Recognition of a GIY-YIG nuclease family protein by a nanobody

Target, a GIY-YIG nuclease family protein from Lachnospiraceae: MTVKKFERRRVHCTDFSGVYVLHNCKNKKNYVGQSQRVMKRVNDHLTGHGCRDVYRDYKNGDKFYIHTIPFKGSGYRSLNALERDNIAKYSGYTRGYNKTKGNIG

Starting nanobody, numbered sequentially along the chain: QVQLQESGGGLVQAGGSLRLSCAASGSTFSIPLMGWYRQAPGKQRELVAHSYDDDDTDYADSVKGRFTISRDNAKNTVYLQMNSLKPEDTAVYYCNALVRESGGLYRDYWGQGTQVTVSS

All structures and changes in binding described here were predicted by a computational model, not measured.

1. L98H and Y106R altered the binder's CDR3, where Leu98 had rested against target His23 and Tyr65, and Tyr106 had touched target Tyr65, His67 and Tyr90. Predicted affinity was far lower, and the starting design remained the incumbent. No reliable binding arrangement emerged, and the effects of the two edits could not be separated.

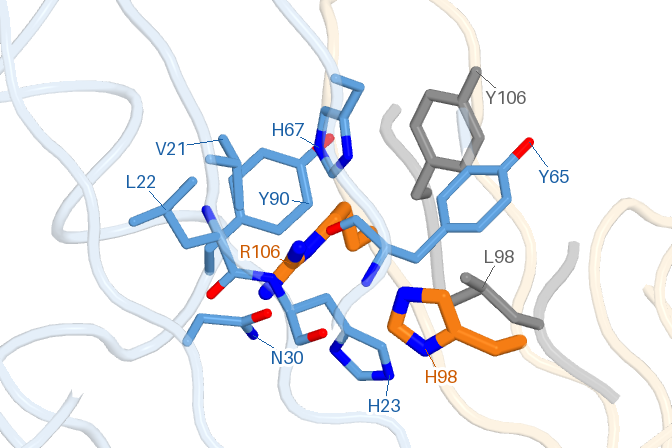
L98H and Y106R overlaid on the earlier pose near target His23, Tyr65, His67 and Tyr90, with old side chains gray, new ones orange and target residues blue. Each close-up shows one of several predicted models, with close polar atoms joined by dashes; some don't hold up in repeat predictions, and the text doesn't count them.

2. L33V shortened a CDR1 side chain touching target Cys25, while Y52M replaced a CDR2 ring lying against target Thr2 and Lys63. The pair was predicted to improve binding and became the incumbent. Val33 kept its contact, and Met52 added target Tyr65, perhaps because a flexible chain fitted better than a rigid ring. Binder His50 also reached target Lys63, and binder Gly104 gained a backbone hydrogen bond to target His67.

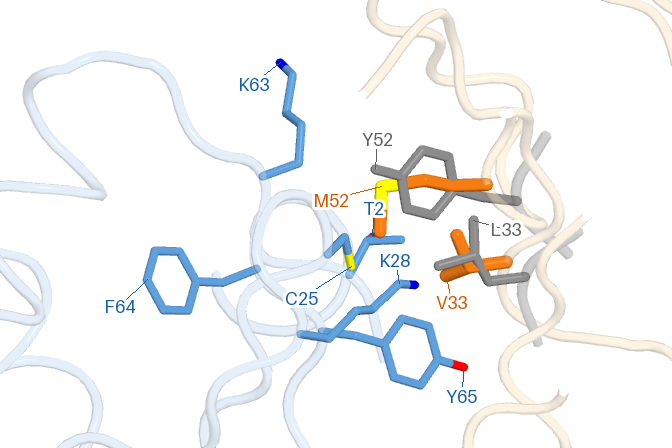
L33V and Y52M with target Thr2, Cys25, Lys63 and Tyr65.

3. D53S in CDR2 and N96F in CDR3 replaced residues hydrogen-bonded to target Tyr65 and Lys28, respectively. Together they were expected to reduce affinity sharply and were discarded. The complex could not be modelled with confidence. Phenylalanine cannot reproduce an amide's hydrogen bond, and serine is shorter than aspartate, so either edit might have been responsible.

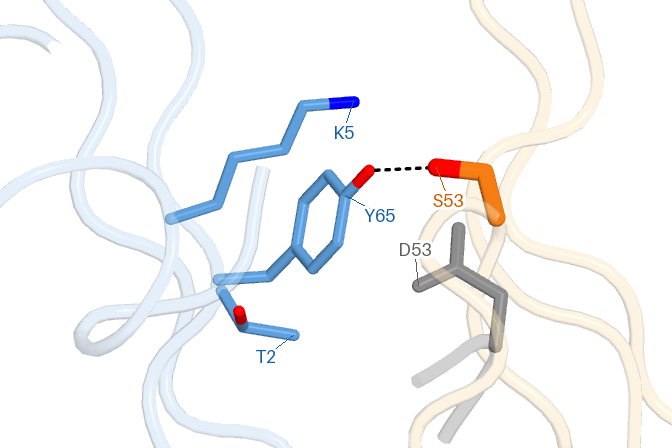
D53S with target Thr2, Lys5 and Tyr65.

4. D58N removed the charge from a CDR2 residue that only grazed target Gly61 and Lys63. Predicted affinity was higher, and this design became the incumbent. Asn58 remained just as peripheral, although binder Met52 now reached target Cys25. The contacts offered no clear explanation for the gain.

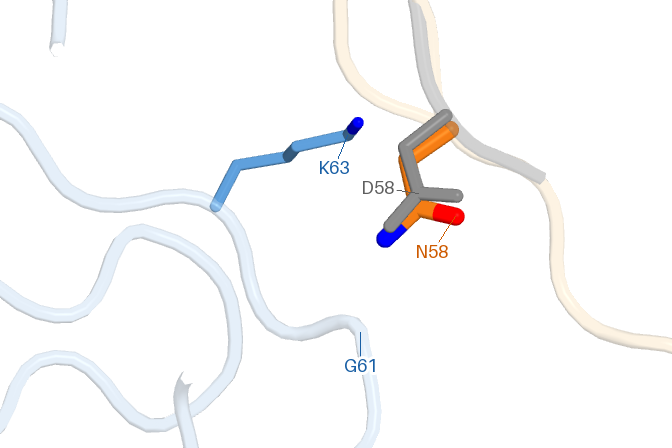
D58N with target Gly61 and Lys63.

5. N58L made that peripheral position hydrophobic, and L98I moved the branch point of the side chain touching target His23 and Tyr65. The combination was predicted to impair binding severely, so neither edit was kept. Without a dependable model of the complex, the cause stayed unresolved.

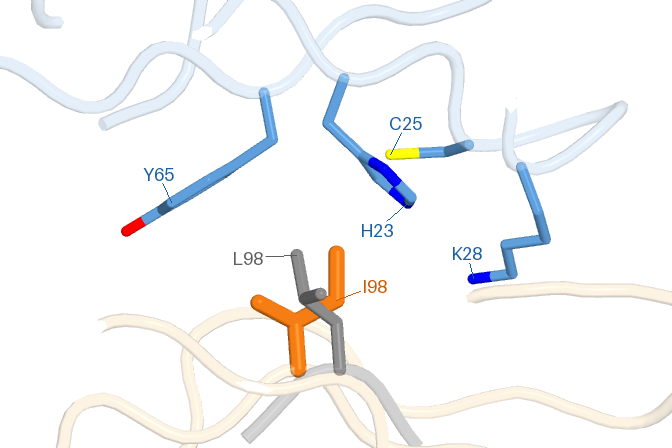
L98I with target His23, Cys25, Lys28 and Tyr65.

6. In CDR1, P32V replaced a proline resting against target Tyr65. The edit was expected to reduce affinity and was dropped. Val32 still touched that tyrosine, as did binder Asp53, while binder Met52 lost target Cys25. Proline's restraint on the loop backbone may have mattered more than the contact itself.

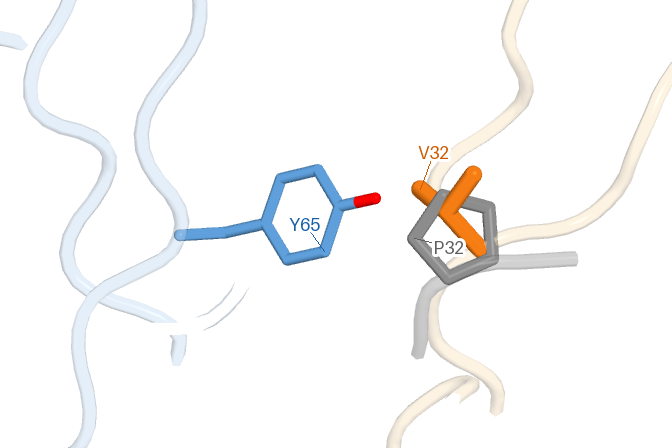
P32V with target Tyr65.

7. Y106D exchanged the CDR3 ring touching target Tyr65 and His67 for a small acid, at a position whose backbone hydrogen-bonded to target Tyr90. Predicted affinity was essentially unchanged, and the incumbent stayed. Asp106 kept the backbone bond and touched target His67 and Tyr90. Binder Arg100 gained a hydrogen bond to target His67, while binder Met52 lost target Cys25 and Lys63. New contacts may have offset the missing ring.

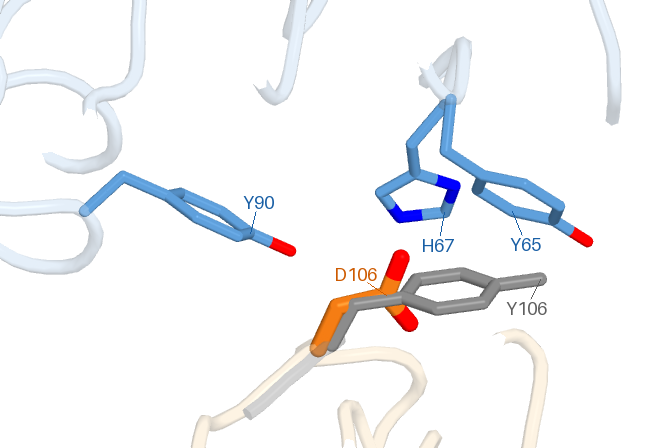
Y106D with target Tyr65, His67 and Tyr90.

8. P32N and Y106R put polar side chains in place of two residues that both touched target Tyr65. Predicted affinity was much lower, and the pair was rejected. No trustworthy placement of the binder was found. Arginine, also present in design 1, might have been ill suited to this lysine- and arginine-rich target, but it was never tested alone at this position.

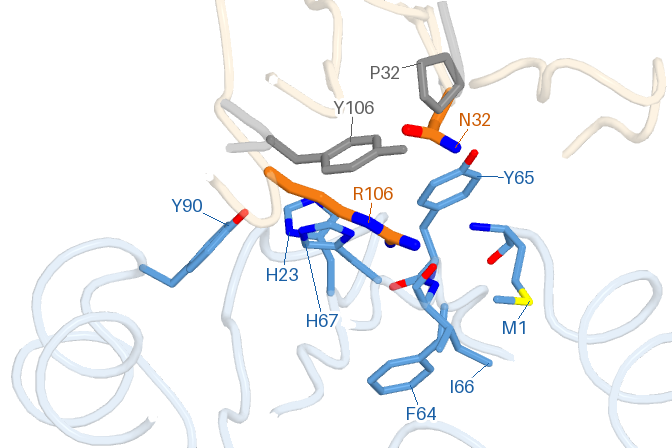
P32N and Y106R overlaid on the earlier pose near target His23, Tyr65, His67 and Tyr90.

9. G104I added a branched side chain to the CDR3 glycine whose backbone hydrogen-bonded to target His67. It was predicted to impair binding and was not retained. Ile104 touched target Ile69, its backbone bond switched to target Tyr90, and binder Met52 lost target Cys25. The loop may have needed glycine's conformational freedom.

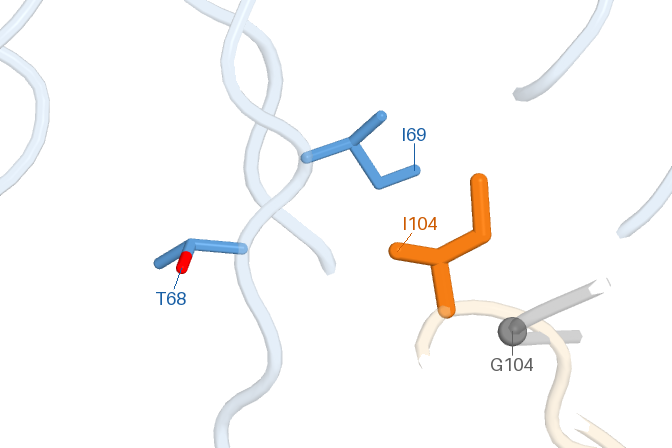
G104I with target Thr68 and Ile69.

10. L98Q placed an amide where the binder's leucine met target His23 and Tyr65. The edit was expected to reduce affinity greatly, leaving the incumbent in place. Gln98 hydrogen-bonded to target His23 and the Cys25 backbone and touched target Lys28, but left target Tyr65. Binder Asn96 and Gly104 lost their hydrogen bonds. The new polar contacts apparently could not repay these losses.

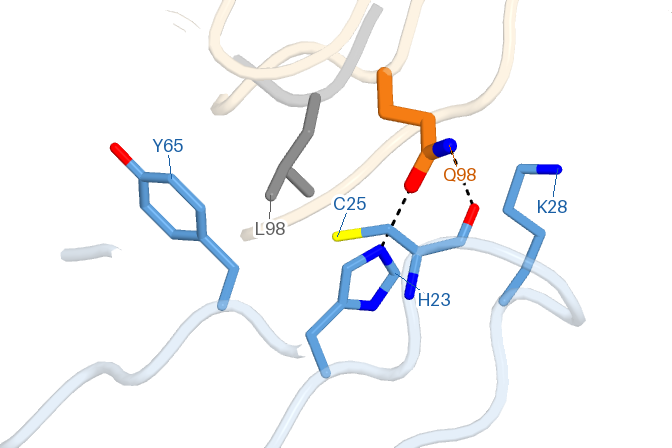
L98Q with target His23, Cys25, Lys28 and Tyr65.

11. L105V shortened a CDR3 side chain lying against the target's helical residues Lys89 and Tyr90. Little change in binding was predicted, and leucine was retained. Val105 touched only target Tyr90, suggesting that the contact with the lysine contributed little.

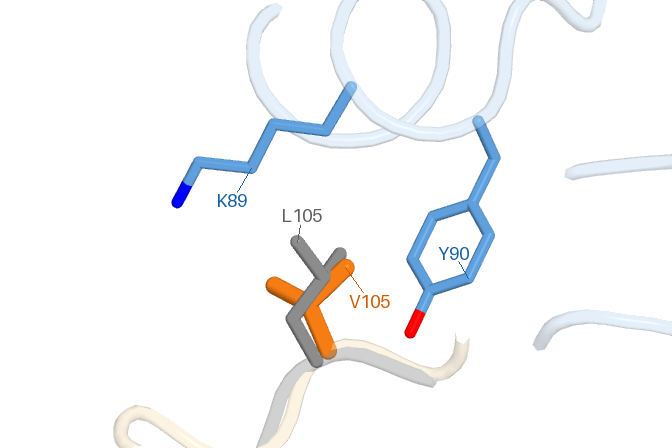
L105V with target Lys89 and Tyr90.

12. N96G removed the CDR3 amide bonded to target Lys28, and G104A added a methyl group where the backbone bonded to target His67. Predicted affinity was lower, and both edits were set aside. Gly96 made no lasting contact, and the Ala104 backbone bonded to target Tyr90 instead. Binder Tyr37 lost its bond to the target Lys26 backbone, and binder Met52 and Leu105 also lost contacts. Either edit could have unsettled the fit.

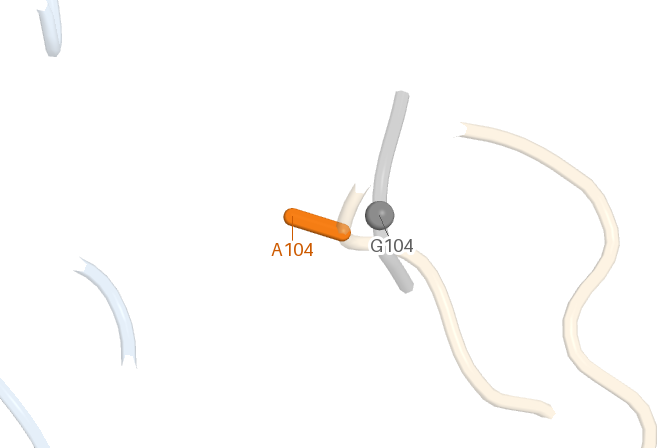
G104A, with no target residue near enough to be drawn.

13. V33F enlarged the CDR1 side chain touching target Cys25. This was predicted to impair binding substantially, so valine stayed. Phe33 still touched the cysteine, but binder His50 and Met52 no longer did. Binder Tyr37 traded its hydrogen bond to the target Lys26 backbone for one to target Lys28. The ring probably crowded a site that had accommodated leucine and valine.

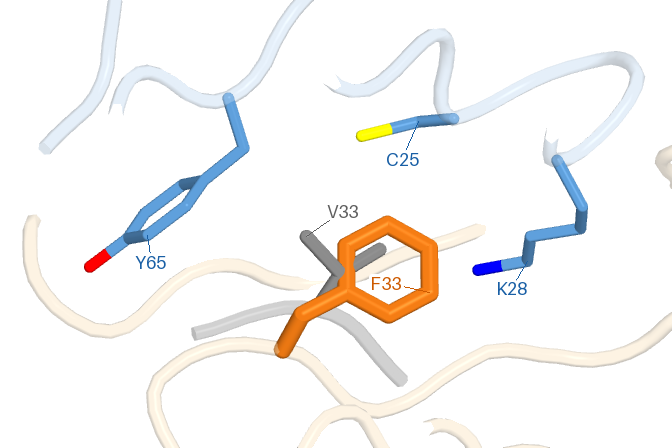
V33F with target Cys25, Lys28 and Tyr65.

14. L98G deleted the binder side chain lying against target His23 and Tyr65. Predicted affinity was far lower, and the incumbent stood. Gly98 had no persistent contact, and binder Asp53 lost its hydrogen bond to target Tyr65. Binder Tyr106 left target His67 and touched target His23, as though shifting toward a gap that needed filling.

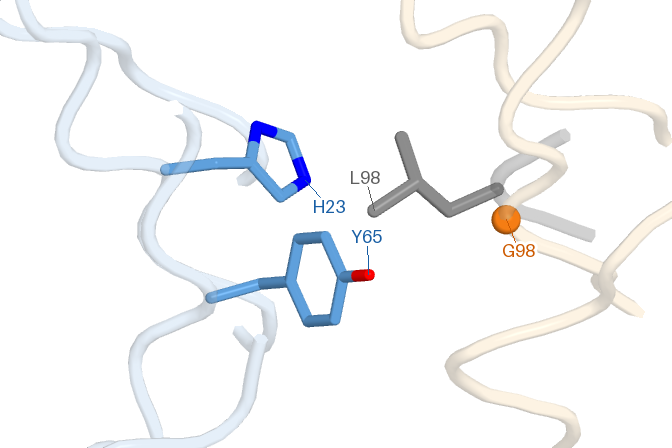
L98G with target His23 and Tyr65.

15. M52Y restored the original CDR2 tyrosine in place of a methionine touching target Thr2, Cys25, Lys63 and Tyr65. The reversal was expected to reduce affinity markedly and was not adopted. Tyr52 reached only target Thr2 and Lys63, while binder Val33, Leu47 and His50 lost contact with target Cys25, Lys26 and Lys63, respectively. This edit isolated methionine's value in the incumbent, where its flexibility probably let its neighbours settle against the target.

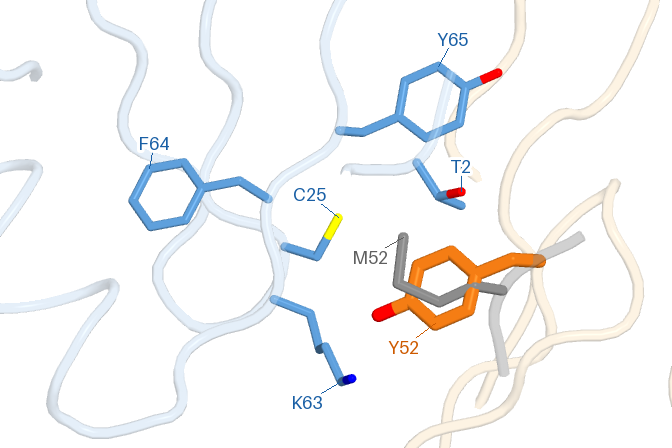
M52Y with target Thr2, Cys25, Lys63 and Tyr65.

16. L98Y introduced a phenolic ring where the binder's leucine touched target His23 and Tyr65. The edit was expected to enhance affinity, and this design became the incumbent. Tyr98 preserved those contacts and added a hydrogen bond to target His67, although binder Gly104 lost its own bond there and binder Met52 left target Cys25. Unlike glutamine or glycine, tyrosine apparently filled the space between the target's rings while also reaching a polar partner.

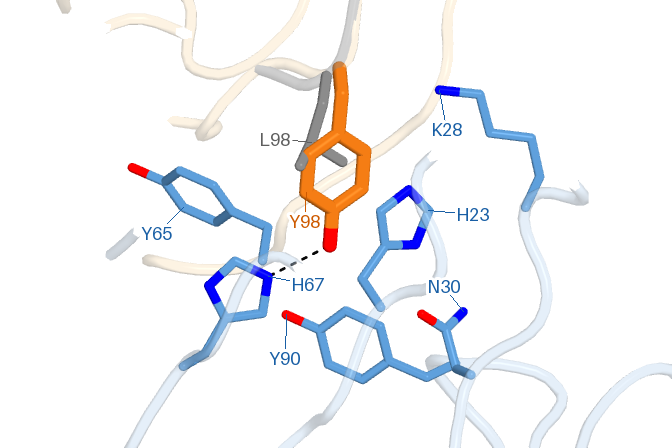
L98Y with target His23, Tyr65, His67 and Tyr90.

The best design overall combined L33V, Y52M, D58N and L98Y, with a confidently modelled interface and far higher predicted affinity than the starting nanobody.

Final sequence: QVQLQESGGGLVQAGGSLRLSCAASGSTFSIPVMGWYRQAPGKQRELVAHSMDDDDTNYADSVKGRFTISRDNAKNTVYLQMNSLKPEDTAVYYCNAYVRESGGLYRDYWGQGTQVTVSS

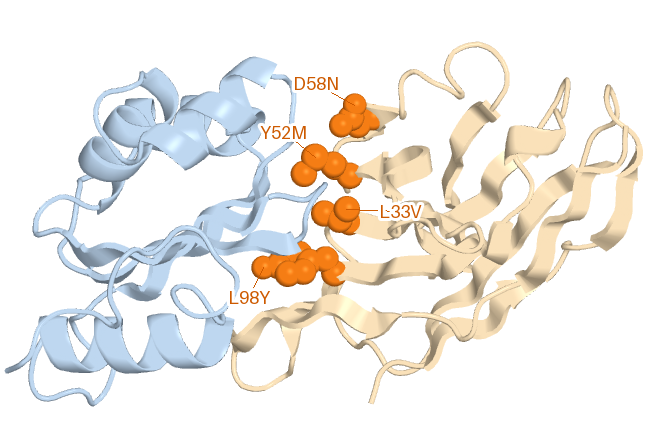
The final complex, with the target pale blue, the binder pale orange and side chains that differ from the start as orange spheres.

The predictions favored a binder that covered the target's strand residues His23, Tyr65 and His67 with a large side chain at position 98, preferably tyrosine. Around target Cys25, Lys63 and Tyr65, they favored a compact aliphatic residue at binder position 33 and flexible methionine at 52. Pro32 and Gly104 were preferred in the binder's loops, as was neutral Asn58 at the edge, while positions 105 and 106 tolerated valine and aspartate, respectively.

Polar contacts completed the modelled interface, though their individual worth was not isolated. Binder Asp108 and Asp56 formed salt bridges with target Lys28 and Lys63. Binder Asn96, Asp53 and Asp54 hydrogen-bonded to target Lys28, Tyr65 and Thr2, respectively, and framework Tyr37 to the backbone of target Cys25 and Lys26. The predictions argued most strongly against phenylalanine at binder position 33, tyrosine at 52, and glycine or glutamine at 98, where added hydrogen bonds helped only when the existing packing survived.